An arginine, three residues from a phenylalanine on the same helical stretch, gives this site its character: positive charge beside a hydrophobic patch. The target is a DUF1330 domain-containing protein from Pseudomonadota, and the binder is a 117-residue nanobody. All structures and binding outcomes here are computer predictions, not measurements.

Target sequence: MTQFIDPDREAFTAFKNLPRDVPVEMLNLLRLNESAAYEDGRVATGAEAYKAYGKASELIFKRVGGSIIWSGNPKLMLIGPADEFWDVAFIARYPTAGAFLEMVTDPDYQAIVYHRQAAVRTSRLIRMEAKDAGQGFG

Starting nanobody: EVQLVESGGGLVQPGRSLTLSCAASGSSIIADEMGWYRQAPGKQRELVAAIFFWMKFYADSVKGRFTISRDNAKNSIYLQMNSLRPEDTALYYCARESPGSKEEHYWGQGTQVTVSS

Predicted structure:
């Protein structure tokens, strides 16, 4: 039962060692808590907490030039572990990896990230380099 | 040249508070891991607090009493130290791990914190 909510130091080091001045697409897969895990005991569902995170971070996200370029509703793990599922899936685009860093280190973002921490049971956050869509697989 | 300048240390009574500051020269610290370390006489230097991405780390001995923060506009980090105890007495160092292919750690000269009656 491994929870992947926040990045660790090794992931941070790897991220900063990749090119900063290039566009990035951040693939998000999230499984939400049924009940949000707020430290102050606030009562909310995971979905409500994640919505609060989205609302509170919107201006910061737009300020750094971020945009949501894809969203999907996960419905079925056709291939994968039997007990694995995701509640939320989307891709956020940033003009550069530096723009992502600017957002997540901004004091305004740090003041509201606890909503995400309370909402998320586990997640994947994958830095991708965009490429043109091909005609076939791959 | 990268330089780190600590300030804010001093002599304080137990139970009181201090705020340490660390100003970094040169490039922005936005991509760096920044941290506070301390070294008491006869002891090894230990990590007190660190900040990277949106994450903060604290040593168990200071958790709940100390808070690390970052001000990107001033290229600075801070350590708010509340409810100080005699065992917090140490020379406090600011540390910066630079980004890129080089593993470079930069240290300030340190600022002394003494907690005693």

Numbering is sequential along each chain, with no antibody scheme, and every edit is in the binder. Initially, CDR2 residues 52 to 55 span the target's N-terminal segment and the helical surface around its Val104, while CDR1 Glu33 pairs with target Arg9.

## Mutant 1: p.Lys102Pro

The predicted call on p.Lys102Pro: no real difference from the start. Neither residue at this CDR3 position touches the target steadily. Binder Gly100 loses its backbone hydrogen bond to target Asn17, apparently at little cost. The start remains the current lead.

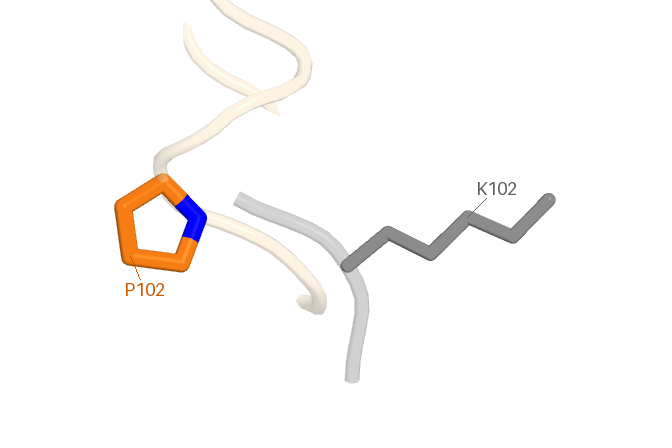
Close-up of p.Lys102Pro, old binder laid onto the new pose, old side chain gray and new orange; target residues, otherwise blue, are too distant to draw. The close-ups each come from a single predicted structure, whose polar contacts are dashed; the text counts only contacts that most of the models share.

## Mutant 2: p.Gly100Leu

For predicted binding, p.Gly100Leu is neutral. The same bond to target Asn17 goes, and the leucine finds no steady partner, so glycine stays.

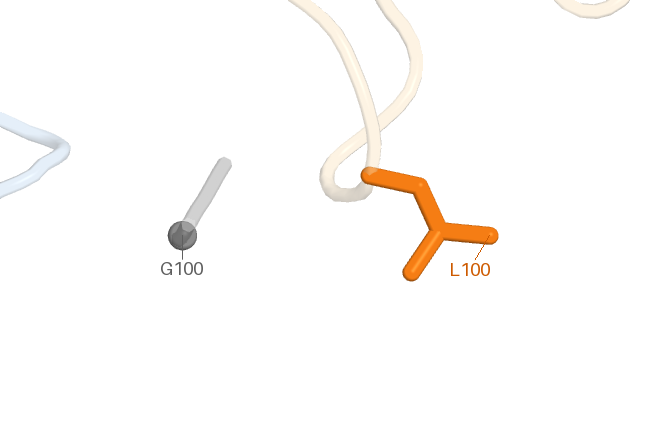
Close-up of p.Gly100Leu, old binder laid onto the new pose, with no target residue in range.

## Mutant 3: p.Phe52Ala

In the modelled complex, p.Phe52Ala reduces affinity. The CDR2 ring lies against target Asp8, Arg9 and Phe12; with alanine, the nanobody cannot be placed reliably. A methyl group probably covers too little of that surface.

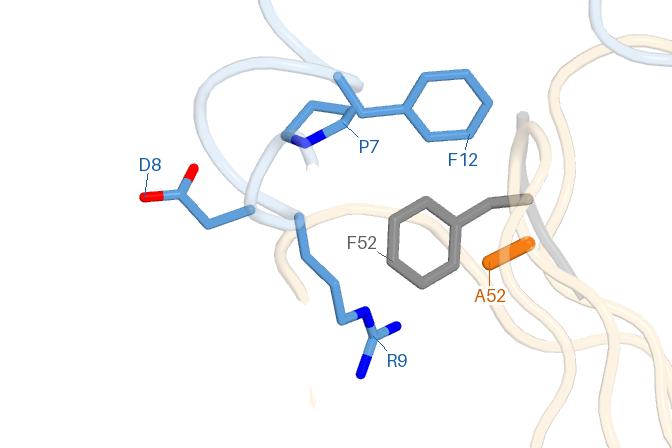
The p.Phe52Ala edit beside target Pro7, Asp8, Arg9 and Phe12.

## Mutant 4: p.Phe53Leu and p.Lys102Pro

The computed interface with p.Phe53Leu and p.Lys102Pro is likely equal to the current lead's. Leucine keeps target Pro7, Phe12, Val104 and the backbone bond to Gln110, but gives up target Phe15, Phe100 and Leu101. Binder Ala31 picks up target Phe12 and Lys16, perhaps compensating, while the new proline makes no lasting contact. Neither edit is kept.

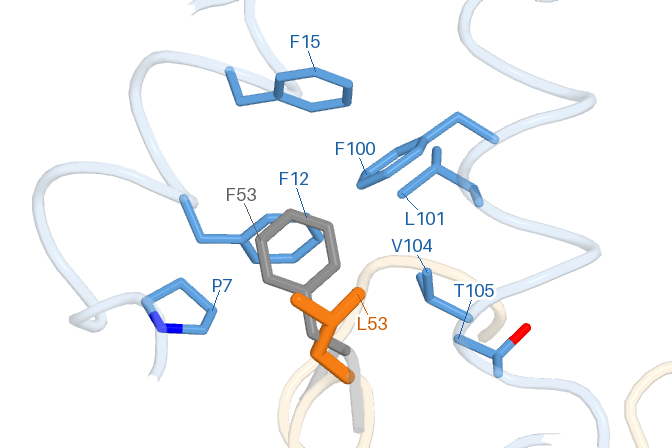
The p.Phe53Leu edit among target Pro7, Phe12, Phe15, Phe100, Leu101 and Val104.

## Mutant 5: p.Phe53Leu and p.Pro99Ile

Summary for p.Phe53Leu with p.Pro99Ile: a large predicted improvement. The pose shifts, setting Leu53 against target Phe12, Val104 and Thr105. In CDR3, where proline only grazes target Lys16 and Arg20, isoleucine rests on the lysine and forms a backbone hydrogen bond with the arginine. Binder Phe57 also reaches target Arg9.

Replacing proline frees a backbone amide and loosens the loop, which may help, but p.Pro99Ile is not tested alone, so the credit belongs to the pair. Both edits enter the current lead.

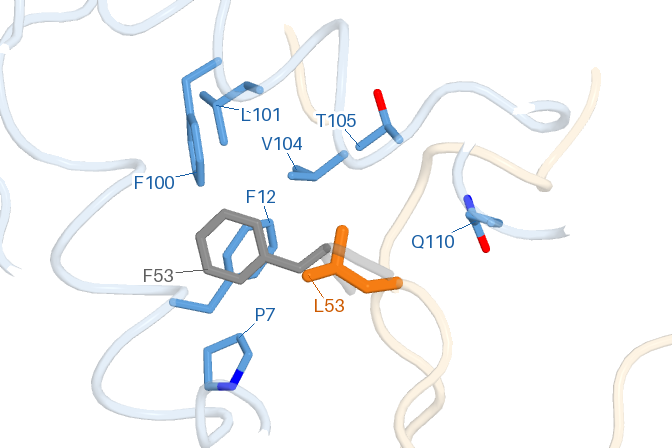
The p.Phe53Leu edit with target Phe12, Val104, Thr105 and their neighbours.

## Mutant 6: p.Ile99Ala

With p.Ile99Ala, we expect a far poorer binder than the current lead. Alanine merely brushes target Lys16, and the bond to target Arg20 is gone. Simply lacking proline is evidently insufficient; isoleucine's bulk may hold the backbone in place.

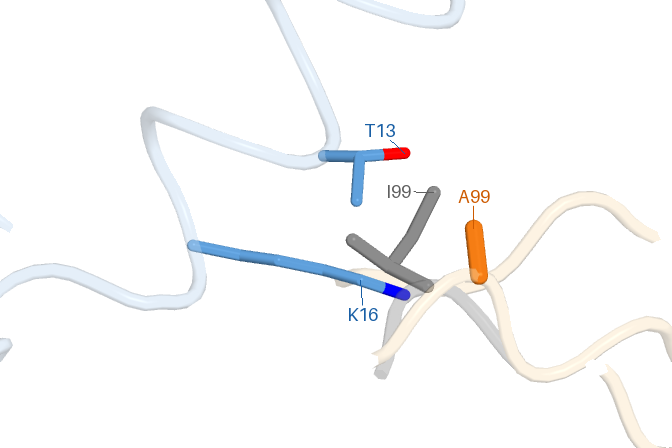
The p.Ile99Ala edit near target Thr13 and Lys16, old binder laid onto the new pose.

## Mutant 7: p.Ile99Tyr

The predicted call on p.Ile99Tyr: far worse. Tyrosine reaches target Lys16, Leu101 and Thr105, yet lacks the bond to target Arg20, and binder Leu53 leaves target Phe12. Shape seems to matter more here than reach.

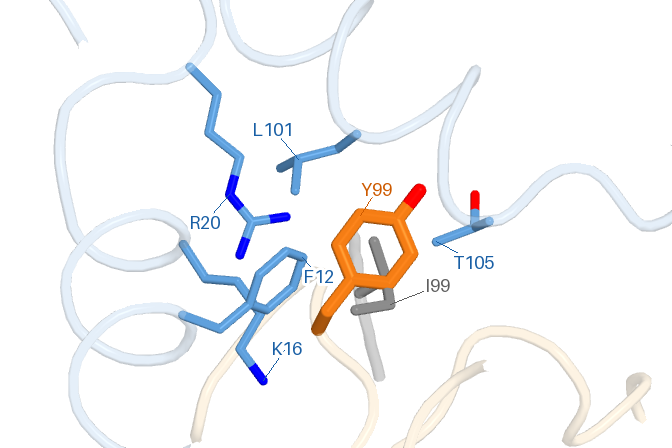
The p.Ile99Tyr edit among target Phe12, Lys16, Arg20, Leu101 and Thr105.

## Mutant 8: p.Ile99Arg

For predicted binding, p.Ile99Arg is strongly detrimental. No dependable pose emerges, but a positive charge where isoleucine meets target Lys16 and Arg20 would plausibly be repelled. Ile99 stays.

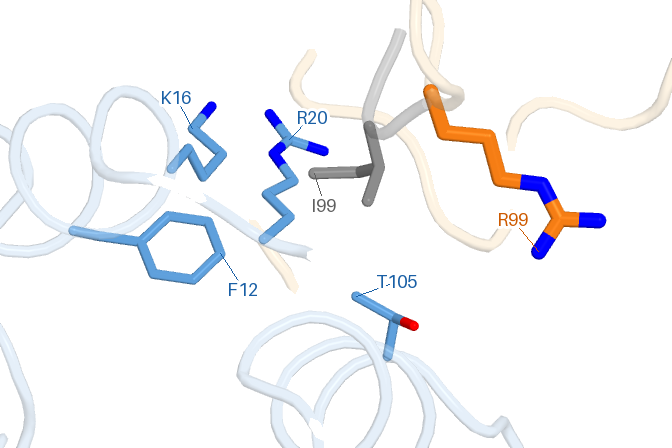
The p.Ile99Arg variant laid onto the earlier pose, with target Phe12, Lys16, Arg20 and Thr105.

## Mutant 9: p.Leu53Trp

In the modelled complex, p.Leu53Trp sharply reduces affinity. The placement becomes uncertain, so we can only infer that an indole is too large for leucine's seat against target Phe12, Val104 and Thr105.

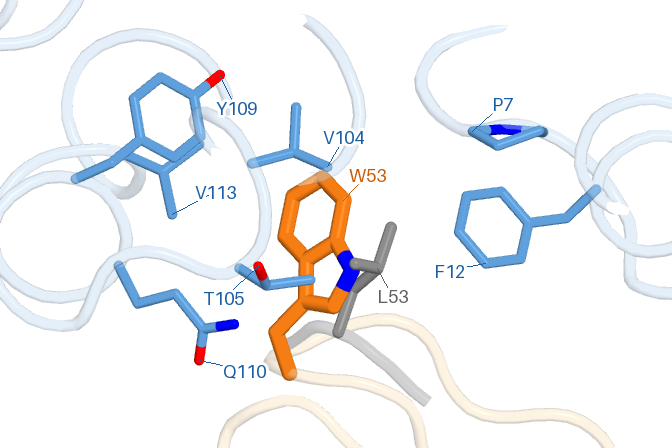
The p.Leu53Trp edit with target Phe12, Val104, Thr105, Tyr109 and Gln110.

## Mutant 10: p.Leu53Val

The computed interface with p.Leu53Val likely matches the current lead's. Valine keeps target Thr105 and trades target Phe12 and Val104 for Gln110, while framework Tyr37 gains a hydrogen bond to target Arg9. A smaller aliphatic residue appears tolerated, but leucine is retained.

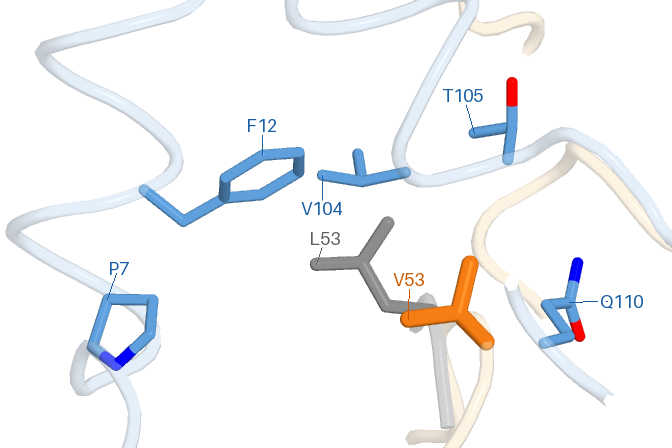
The p.Leu53Val edit beside target Phe12, Val104, Thr105 and Gln110.

## Mutant 11: p.Ile30His

Summary for p.Ile30His: a predicted setback. This CDR1 position still touches target Pro107 and adds a backbone hydrogen bond to target Gln110. However, binder Phe52 loses target Asp8 and Arg9, and binder Leu53 loses target Phe12, which may outweigh the local gain.

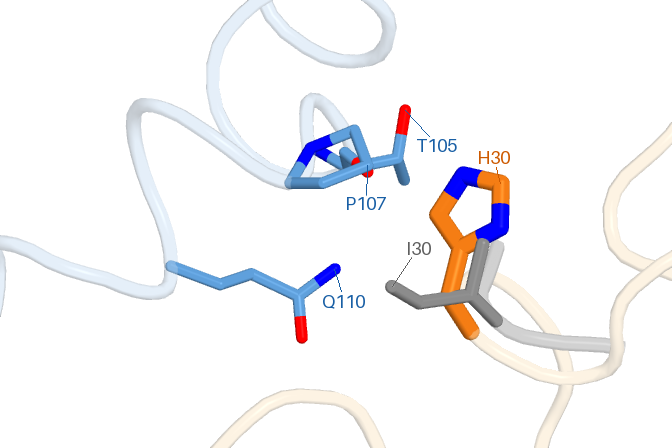
The p.Ile30His edit near target Thr105, Pro107 and Gln110.

## Mutant 12: p.Glu33Trp and p.Ala50Gly

With p.Glu33Trp and p.Ala50Gly, we expect a much poorer binder than the current lead. Tryptophan still leans on target Arg9 but cannot replace glutamate's salt bridges to it and target Lys16, although binder Glu97 now pairs with the arginine. Glycine drops alanine's faint contact with that same arginine. Lost charge pairing is a reasonable suspect, but the two effects cannot be separated.

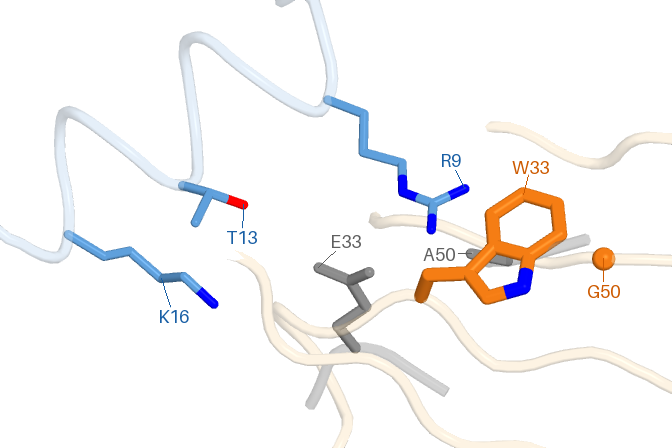
The p.Glu33Trp and p.Ala50Gly edits with target Arg9, Thr13 and Lys16.

## Mutant 13: p.Phe52Ile

The predicted call on p.Phe52Ile: better. Isoleucine holds target Arg9 and Phe12, leaving target Asp8 to binder Phe57. Binder Tyr37 gains a hydrogen bond to the arginine, and binder Leu53 reaches target Gln110. Given the alanine result, this position seems to need hydrophobic bulk without needing a ring. The edit joins the current lead.

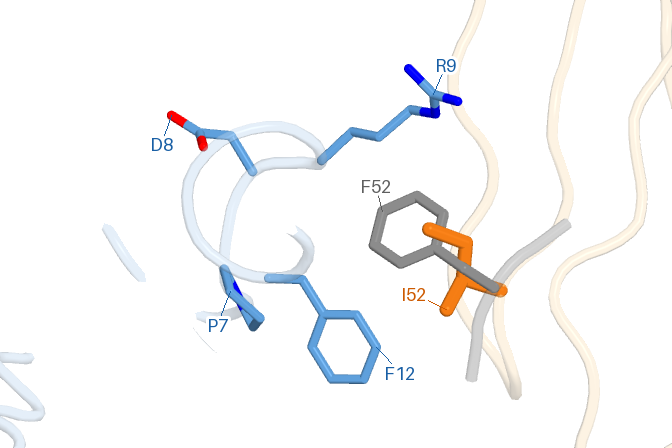
The p.Phe52Ile edit beside target Pro7, Asp8, Arg9 and Phe12.

## Mutant 14: p.Trp54Gly

For predicted binding, p.Trp54Gly is severely detrimental. The CDR2 tryptophan hydrogen-bonds to target Asp6 and nestles against target Val104, Tyr109, Gln110 and Val113. Glycine only skims that glutamine, presumably leaving a largely hydrophobic surface uncovered.

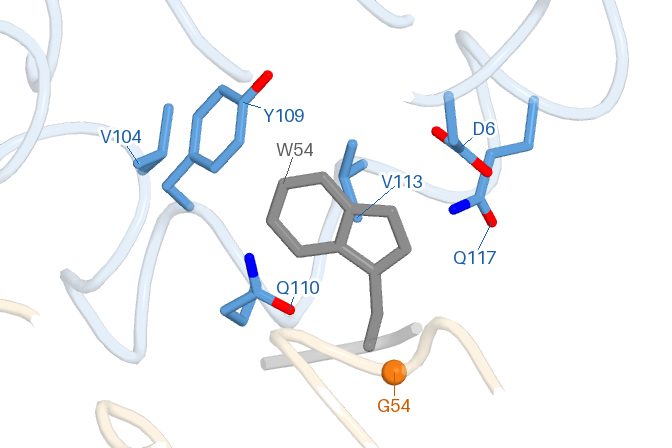
The p.Trp54Gly edit among target Asp6, Val104, Tyr109, Gln110 and Val113.

## Mutant 15: p.Trp54Tyr

In the modelled complex, p.Trp54Tyr greatly reduces affinity. Tyrosine retains only target Val113 and makes no bond to target Asp6. Aromaticity alone does not suffice; the indole's breadth and the position of its NH probably both matter.

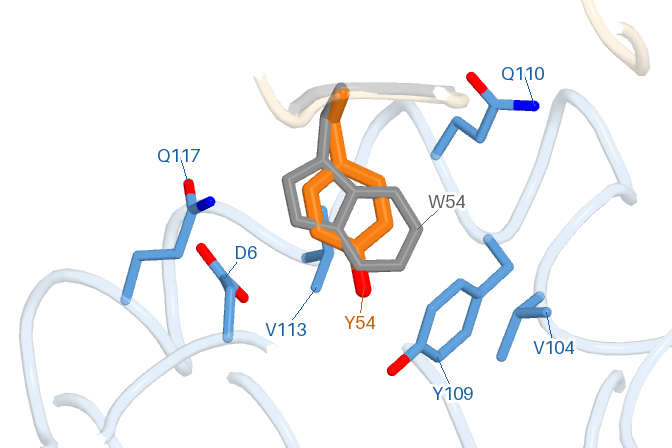
The p.Trp54Tyr edit among target Asp6, Val104, Tyr109, Gln110 and Val113.

## Mutant 16: p.Glu33Tyr

The computed interface with p.Glu33Tyr is likely far worse than the current lead's. Tyrosine touches and hydrogen-bonds to target Arg9, but the salt bridges to target Arg9 and Lys16 disappear, as does binder Tyr37's bond. With glutamate replaced on its own, the case for negative charge here is stronger.

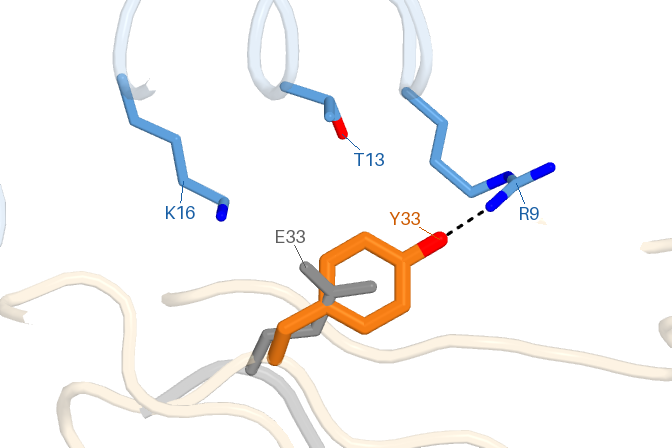
The p.Glu33Tyr edit with target Arg9, Thr13 and Lys16.

## Mutant 17: p.Gly100Leu

Summary for p.Gly100Leu: a predicted improvement. Glycine hardly reaches target Arg20, whereas leucine makes a backbone hydrogen bond to it and lies against target Leu101, Glu102 and Thr105. Binder Ile99 meanwhile lets go of target Lys16.

This same edit is neutral in the starting design, so the intervening edits have probably brought the loop within reach of that helix. It is carried forward.

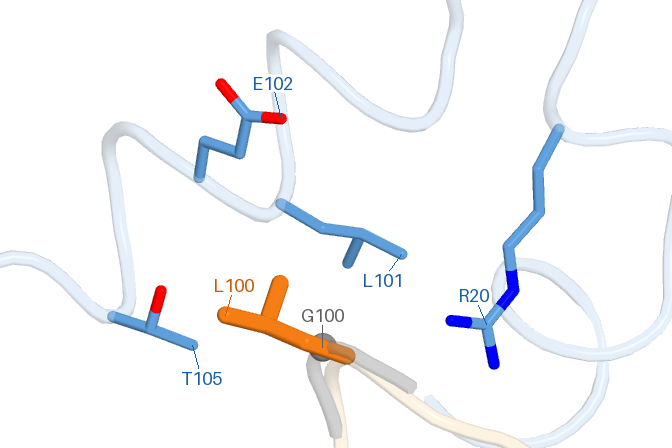
The p.Gly100Leu edit beside target Arg20, Leu101, Glu102 and Thr105.

## Mutant 18: p.Leu53Phe

With p.Leu53Phe, we expect a poorer binder than the current lead. The ring keeps leucine's contacts with target Val104, Thr105 and Gln110 and adds target Phe12, so the contacts do not explain the decline. Leucine stays.

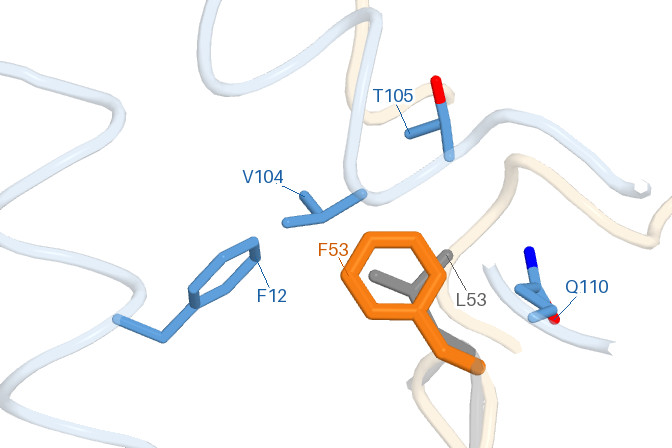
The p.Leu53Phe edit with target Phe12, Val104, Thr105 and Gln110.

## The resulting design

The best design is mutant 17, which carries p.Phe52Ile, p.Phe53Leu, p.Pro99Ile and p.Gly100Leu. Its interface is confidently modelled, and it is predicted to bind far better than the start.

Final sequence: EVQLVESGGGLVQPGRSLTLSCAASGSSIIADEMGWYRQAPGKQRELVAAIILWMKFYADSVKGRFTISRDNAKNSIYLQMNSLRPEDTALYYCARESILSKEEHYWGQGTQVTVSS

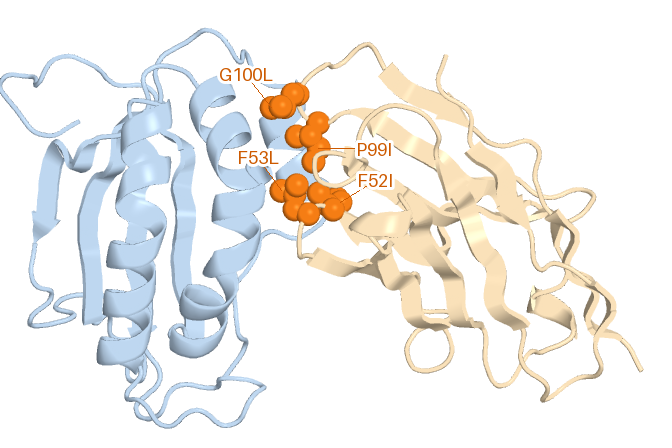
The whole final complex, target pale blue and binder pale orange, with side chains that differ from the start as orange spheres.

## What this target wants

The predictions favor a hydrophobic CDR2 anchored by Trp54, which bridges target Asp6 and the surface around target Val104 and Tyr109. Beside it they prefer medium aliphatic side chains: isoleucine at 52, against target Arg9 and Phe12, and leucine at 53, with valine comparable where tested. In CDR1 they favor Ile30 over histidine, and an acidic Glu33 facing target Arg9 and Lys16, though only its lysine salt bridge persists in the final model. In CDR3 they favor Ile99 and Leu100, both making backbone bonds to target Arg20 and resting on target Thr105; the leucine's benefit depends on the surrounding design.

The modelled results argue against alanine at binder positions 52 or 99, tyrosine or arginine at 99, and aromatics at 33 or, in the later designs, at 53. They equally discourage replacing Trp54, even with tyrosine.